# A minibinder against a bacterial nucleotidyltransferase family protein

The surface this binder covers is a patch of helices and loops on a bacterial nucleotidyltransferase family protein, where arginine and lysine side chains lie near an exposed leucine.

Target sequence: MRNEADVLALIAADPWMMAVLETARSAGLPDCWLGAGFVRRKVWDHLHGFNQATPLEDVDLLYFQPGDIGQDSERAIEAGLRSAMPEVPWSVKNQARMHLRNGDQPYTNTIDAMRYWLETPTCVAARLAEDGRLELAAPYGIDDLLHMIVRPTPAGQRRAGAYRKRLEGKNWLRQWPWTQAIWPRNG

The 67-residue starting binder: NSDSSLSNLYPTKEFKQFLKEFEDQDISDEEKIDELEDMIEGFESMGRTANVKALKKLLKKVKRLAQ

This is the structural model for those sequences.
Amino acid sequence: MRNEADVLALIAADPWMMAVLETARSAGLPDCWLGAGFVRRKVWDHLHGFNQATPLEDVDLLYFQPGDIGQDSERAIEAGLRSAMPEVPWSVKNQARMHLRNGDQPYTNTIDAMRYWLETPTCVAARLAEDGRLELAAPYGIDDLLHMIVRPTPAGQRRAGAYRKRLEGKNWLRQWPWTQAIWPRNG
Amino acid sequence: NSDSSLSNLYPTKEFKQFLKEFEDQDISDEEKIDELEDMIEGFESMGRTANVKALKKLLKKVKRLAQ
Repeated sequence: MRNEADVLALIAADPWMMAVLETARSAGLPDCWLGAGFVRRKVWDHLHGFNQATPLEDVDLLYFQPGDIGQDSERAIEAGLRSAMPEVPWSVKNQARMHLRNGDQPYTNTIDAMRYWLETPTCVAARLAEDGRLELAAPYGIDDLLHMIVRPTPAGQRRAGAYRKRLEGKNWLRQWPWTQAIWPRNG
Repeated sequence: NSDSSLSNLYPTKEFKQFLKEFEDQDISDEEKIDELEDMIEGFESMGRTANVKALKKLLKKVKRLAQ
């Protein structure tokens, strides 16, 4: 596995992931992507040669609607998605409001918001375009993902305590034993 | 960076509304405490002292209700 085309081919060969992507596309949300663990889990399972999918705690649906940042809209979208695919642990977040939670300046789009997440292999998203093309977006590239490196983003370096807490609270090194964590400097 | 000086003096109306919606979420007090502590750490690391003050006030309120 060497590049984005290989990641896209891996996703396209997975009927469950394609069904999730089609369900997200059908919701008709602006600038909508499936991000975070959705792509990362599939790539790391493949690189470890696992025959069974590692469970996802969440399937993160990300969209960008600056004209409607109320959380009731997110809950209504989640309910619609659960009606379509009830087994999927949908987590719907309008990225146009997330700067308020994160202490950042307002974001300009969904992929811009991902730049402020804490670790690089999580900053990867996929979507189905309206013409049926599968797309990948990765603001820090996919090299760390493909080399199984967990590295702090610039935001993760500034928020070193949050980065450490997140990695300590996750089971990634147990779930994917070939992964390597890079720890931010103290100070 | 010019906009950061105003946000350091007091929270925006949008941030205050965000905190109201956060407080009204149907999640446990323990989950709210964990999220508030995480936000405080993040805002402190960025020097957002007005936001930290507001977050700490809400954290105190949630901790009292959890007793």

Every structure and binding outcome here comes from computation, not measurement.

At the start, the binder's Glu14 and Phe18, in helix 2, rest against the target's Leu100. Helix 3 surrounds the target's Arg101 with Glu35, Asp38, Met39 and Phe43. Each candidate is compared with the parent sequence, meaning the best design so far.

## Helix 2 and helix 3

How does a candidate with binder changes Phe18 to Ala and Asp34 to Lys bind the target?

Result: It is predicted to bind far more weakly than the parent sequence. No reliable placement emerges. Alanine lacks the ring that covers the target's Leu100 and Arg101, and lysine puts a positive charge where Asp34 pairs with the target's Lys165. Either could be responsible.

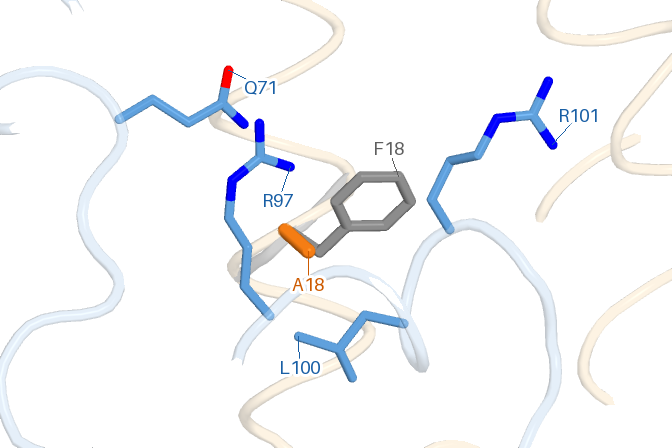
Phe18 to Ala, overlaid on the parent's pose near target Gln71, Arg97, Leu100 and Arg101, with the old side chain gray, the new one orange and target residues blue. These views use one predicted model apiece and draw its polar contacts as dashes; the text counts only contacts that most of the models share.

How does a candidate with Glu41 to Lys, in the binder's helix 3, fare?

Result: It fares worse in the prediction. Glu41 only grazes the target's Ala162, and lysine finds no lasting partner. With so little contact to lose, a plausible cause is the reversal of charge facing an arginine-rich surface.

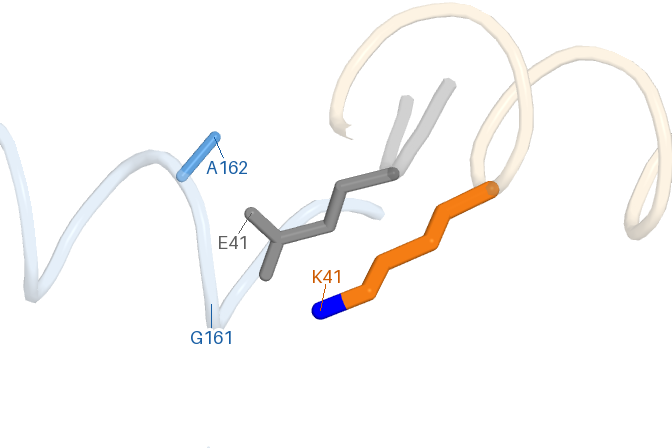
Glu41 to Lys, with target Gly161 and Ala162.

## Helix 3 and helix 4

Do the binder changes Gly42 to Ala, in helix 3, and Val62 to Ile, in helix 4, hurt or help?

Result: They help predicted binding, and both enter the parent sequence. Gly42 has no consistent contact, whereas alanine's methyl group meets the target's Asn102 and Arg159. Nearby, binder Glu41 now lies against Arg159 and hydrogen-bonds to the target's Gly161 backbone, while binder Asp38 trades its salt bridge with Arg159 for one with Lys165.

Alanine may fill a small gap and steady the helix, which glycine tends to loosen. Position 62 stays off the interface, but isoleucine could help the fold, so neither change earns the credit alone.

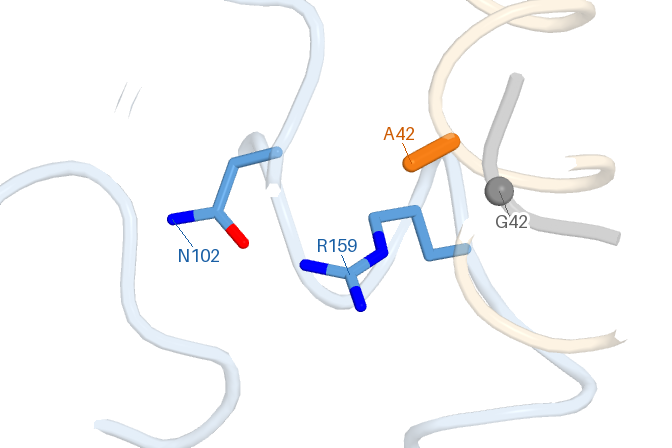
Gly42 to Ala, with target Asn102 and Arg159.

Would Asn51 to Ser, in the binder's helix 4, make a stronger or a weaker candidate?

Result: Much weaker, the prediction suggests. Neither residue keeps contact with the target, yet binder Glu14 loses its packing with Leu100, and Glu41 its packing with Arg159. The contacts at position 51 do not explain this, though an effect on the binder's own shape is possible.

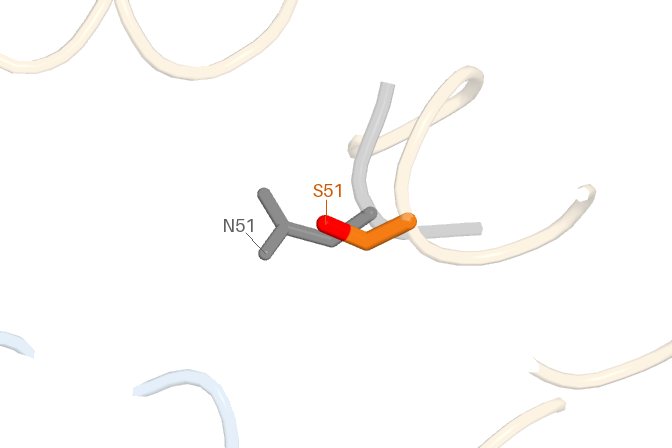
Asn51 to Ser, with no target residue near enough to draw.

## Around the target's Arg159 and Leu100

How does a candidate bind with Gln25 to Asp, in a binder loop, and Glu41 to Ile?

Result: It is expected to bind more weakly than the parent sequence. Asp25 hydrogen-bonds to the target's Gln71, which Gln25 merely brushes, and binder Phe18 and Glu21 pick up the target's Arg97. Isoleucine, however, gives up Glu41's packing with Arg159 and Gly161 and its hydrogen bonds to the backbone of Gly161 and Ala162. That loss may outweigh the gains, although the two changes are not separated here.

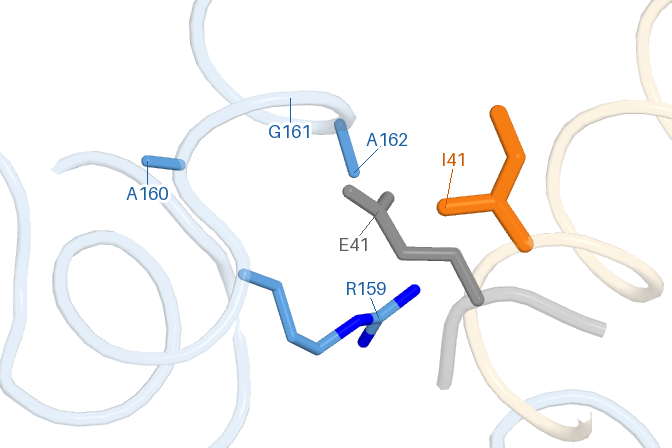
Glu41 to Ile, with target Arg159, Ala160, Gly161 and Ala162.

How does the binder fare with Phe15 to Tyr, in helix 2, and Glu41 to Met?

Result: It fares far worse in the model. Tyr15 leans on the target's Leu100 more than Phe15 does. Met41 still reaches the target's Gly161 and Ala162, but loses the hydrogen bonds and the contact with Arg159. Packing alone may be a poor replacement for a carboxylate, though tyrosine could share the blame.

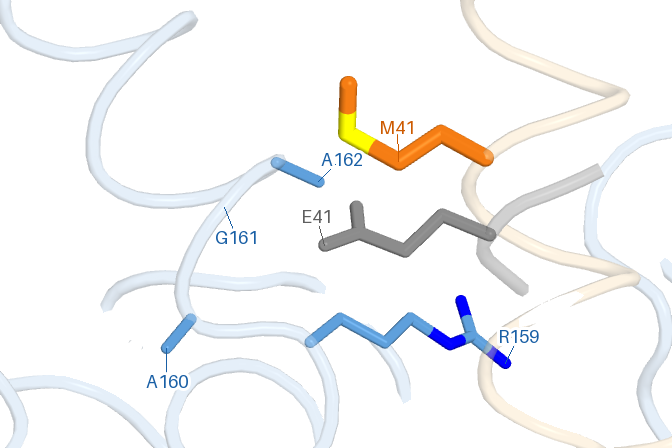
Glu41 to Met, with target Arg159, Ala160, Gly161 and Ala162.

## The middle of helix 3

Does Met39 to Trp hurt or help the binder?

Result: It hurts predicted binding. Met39 lies along the target's Arg101, but the binder now adopts another pose, with Trp39 against the target's Trp178. A flexible methionine can mould itself to the hydrocarbon stem of an arginine, and a rigid ring probably fits that space poorly.

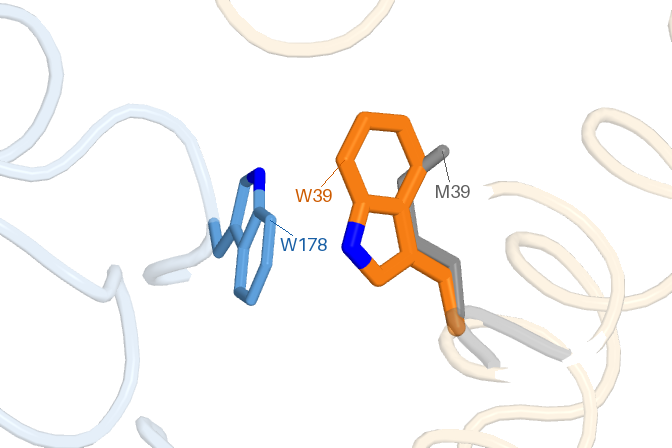
Met39 to Trp, with the parent binder overlaid on the new pose beside target Trp178.

Would the binder change Phe43 to Ile give a stronger or a weaker candidate?

Result: A far weaker one, by prediction. Phe43 spans the target's Leu100, Arg101, Asn102 and Gly103, and with isoleucine the binder has no dependable pose. Both side chains are hydrophobic, so the ring's reach and flat face seem to matter.

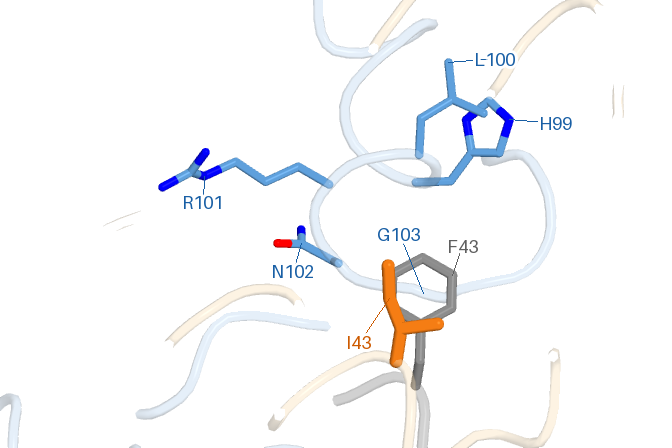
Phe43 to Ile, with the target stretch from His99 to Gly103.

How does the binder bind with Glu41 to Ala alone?

Result: Its modelled binding is weaker than that of the parent sequence. Alanine keeps none of the glutamate's contacts with the target's Arg159, Gly161 and Ala162. Binder Met46 also moves from the target's Arg158 to Gly103, as it does in the Ile41 candidate. This single change supports a role for the glutamate itself, consistent with the lysine, isoleucine and methionine candidates.

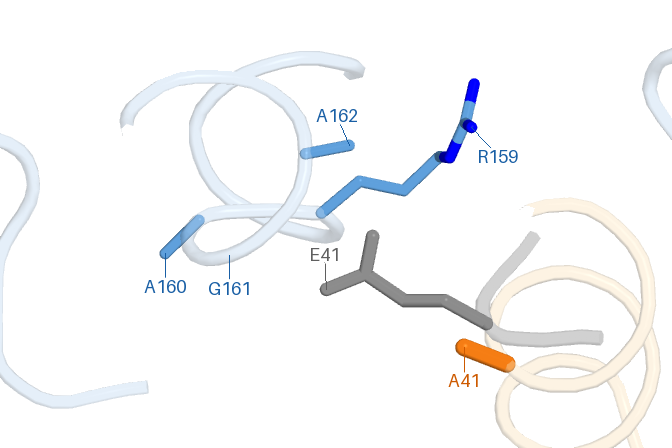
Glu41 to Ala, with target Arg159, Ala160, Gly161 and Ala162.

How does a candidate with the binder's Ala42 changed to Glu fare?

Result: It is predicted to fare worse. Glu42 forms salt bridges with the target's Arg101 and Arg159, but the binder shifts, and its Glu41 loses its hold on Arg159 and Gly161. Position 42 appears to have room for a methyl group, while a longer side chain displaces its neighbours even when the charge is complementary.

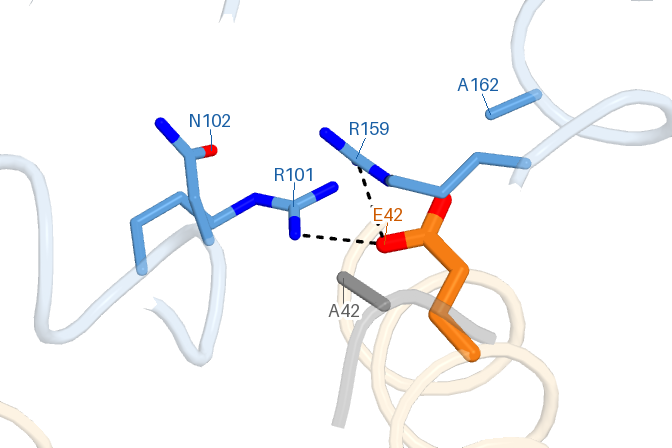
Ala42 to Glu, with target Arg101, Asn102, Arg159 and Ala162.

## Facing the target's Leu100 and Arg101

Do the binder changes Phe18 to Trp and Met39 to Asp hurt or help?

Result: They hurt badly in the prediction. Both original residues lie against the target's Arg101, with Phe18 also on Leu100, and without them the binder finds no trustworthy placement. Tryptophan may be too bulky, or aspartate too short and polar to cover the arginine's stem. This candidate cannot distinguish the two.

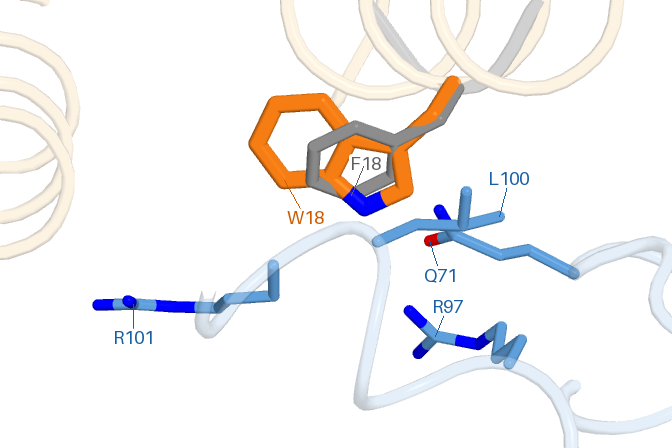
Phe18 to Trp, overlaid on the parent's pose near target Gln71, Arg97, Leu100 and Arg101.

Would Met39 to Phe make the binder a stronger or a weaker candidate?

Result: Much weaker, according to the model. As with tryptophan, the pose changes, and position 39 leaves the target's Arg101 for Trp178. Taken with the aspartate candidate, this suggests that the site suits a side chain that is both nonpolar and pliable.

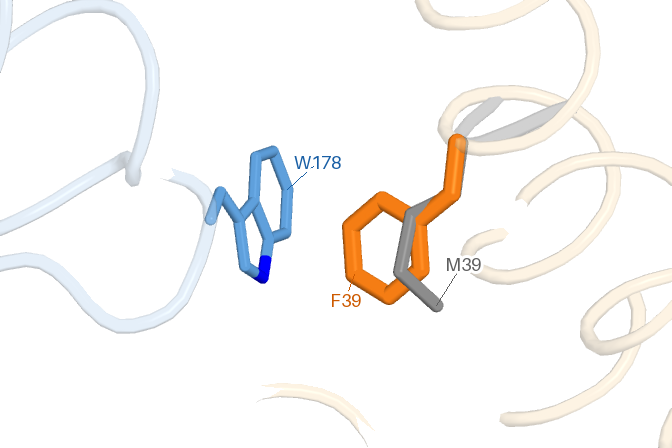
Met39 to Phe, with the parent binder overlaid on the new pose beside target Trp178.

How does a candidate with binder changes Glu14 to Lys and Glu35 to Lys bind?

Result: It is computed to bind far more weakly than the parent sequence. Glu14's contact with the target's Leu100 and Glu35's salt bridge with Arg101 both disappear. The binder docks differently, with Lys14 on the target's Trp178 and Lys35 on Gly49. Repulsion from the basic patch is a likely cause, though neither reversal is tested alone.

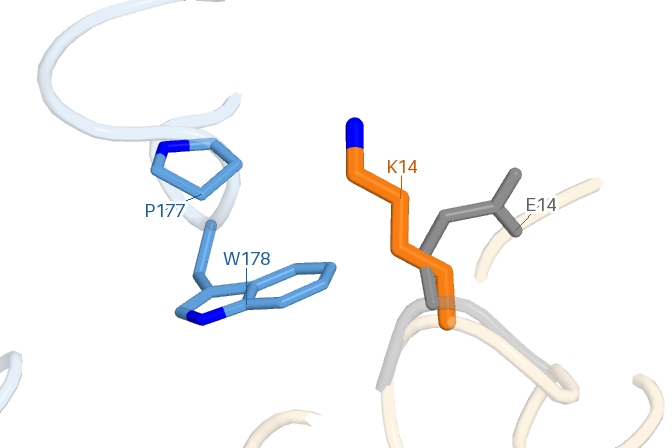
Glu14 to Lys, with the parent binder overlaid on the new pose beside target Pro177 and Trp178.

## The two ends of helix 3 and the loop before it

How does the binder fare with Met46 to Arg, at the far end of helix 3?

Result: It fares far better in the prediction, and Arg46 joins the parent sequence. Met46 simply rests against the target's Arg158. Arginine keeps that packing and adds a salt bridge to the target's Asp104, which apparently outweighs having a like charge close by. Elsewhere, binder Asp38 and Glu41 form salt bridges with Arg159, letting go of Lys165 and Gly161 respectively, and Glu14 reaches the target's Ile69. A positive charge can evidently suit this basic surface where it has an acidic partner.

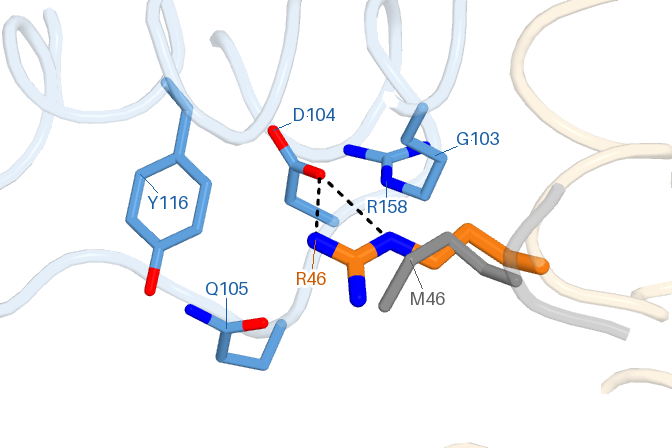
Met46 to Arg, with target Gly103, Asp104, Gln105, Tyr116 and Arg158.

Do Glu35 to Asp and Asp38 to Asn, earlier in the same helix, hurt or help?

Result: They hurt modelled binding. Asp35 preserves the salt bridge with the target's Arg101. Neutral Asn38, however, loses Asp38's salt bridges with Arg101 and Arg159 and hydrogen-bonds to Lys165 instead. Binder Asp34 also pairs with Lys165, apparently without making up the loss. The missing charge is the likelier cause, but the shorter side chain at 35 may contribute.

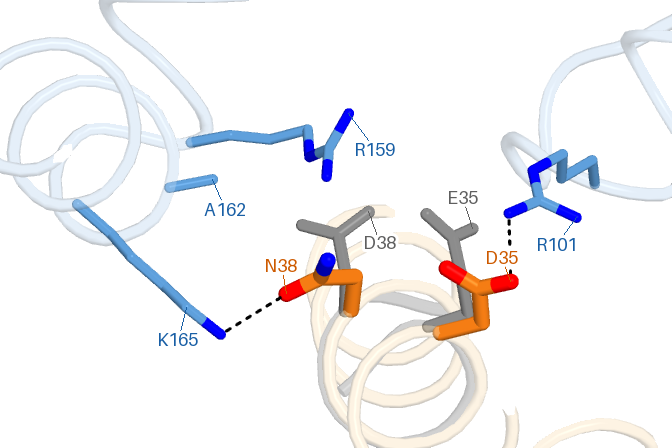
Asp38 to Asn and Glu35 to Asp, with target Arg101, Arg159, Ala162 and Lys165.

Would Gln25 to Val, in the binder's loop, give a stronger or a weaker candidate?

Result: Neither; the two are predicted to be about equivalent, and the parent sequence keeps Gln25. The glutamine now hydrogen-bonds to the target's Gln71, which valine only skims. That bond seems to add little, perhaps because water can replace it at the edge of the interface.

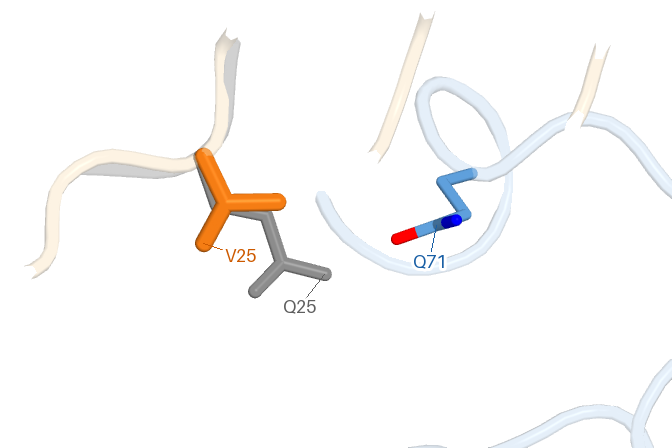
Gln25 to Val, with target Gln71.

## The whole interface

The best design carries Gly42 to Ala, Met46 to Arg and Val62 to Ile. It is predicted to bind far better than the starting binder, with a confidently modelled interface.

Final sequence: NSDSSLSNLYPTKEFKQFLKEFEDQDISDEEKIDELEDMIEAFESRGRTANVKALKKLLKKIKRLAQ

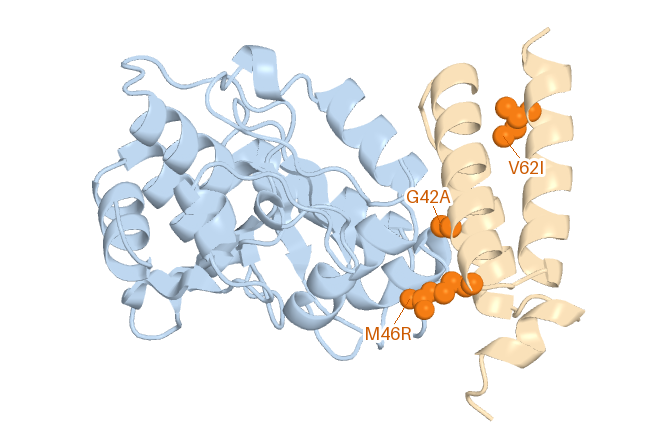
The final complex, with the target pale blue, the binder pale orange and the side chains that differ from the start as orange spheres.

What does this target want from a binder? The predictions favor nonpolar cover over its Leu100 and Arg101, with phenylalanine at binder position 43, flexible methionine at 39 and, on evidence from paired changes, phenylalanine at 18. They favor acidic side chains at binder positions 35, 38 and 41, facing the target's Arg101 and Arg159, with the clearest case for Glu41. They also favor a small alanine at 42 and an arginine at 46 that reaches the target's Asp104.

Binder position 25 tolerates valine, while Asn51 is best kept despite lying off the interface. The predictions argue against aromatic rings at 39, isoleucine at 43, glutamate at 42, and neutralizing or reversing the acids that face the target's arginines.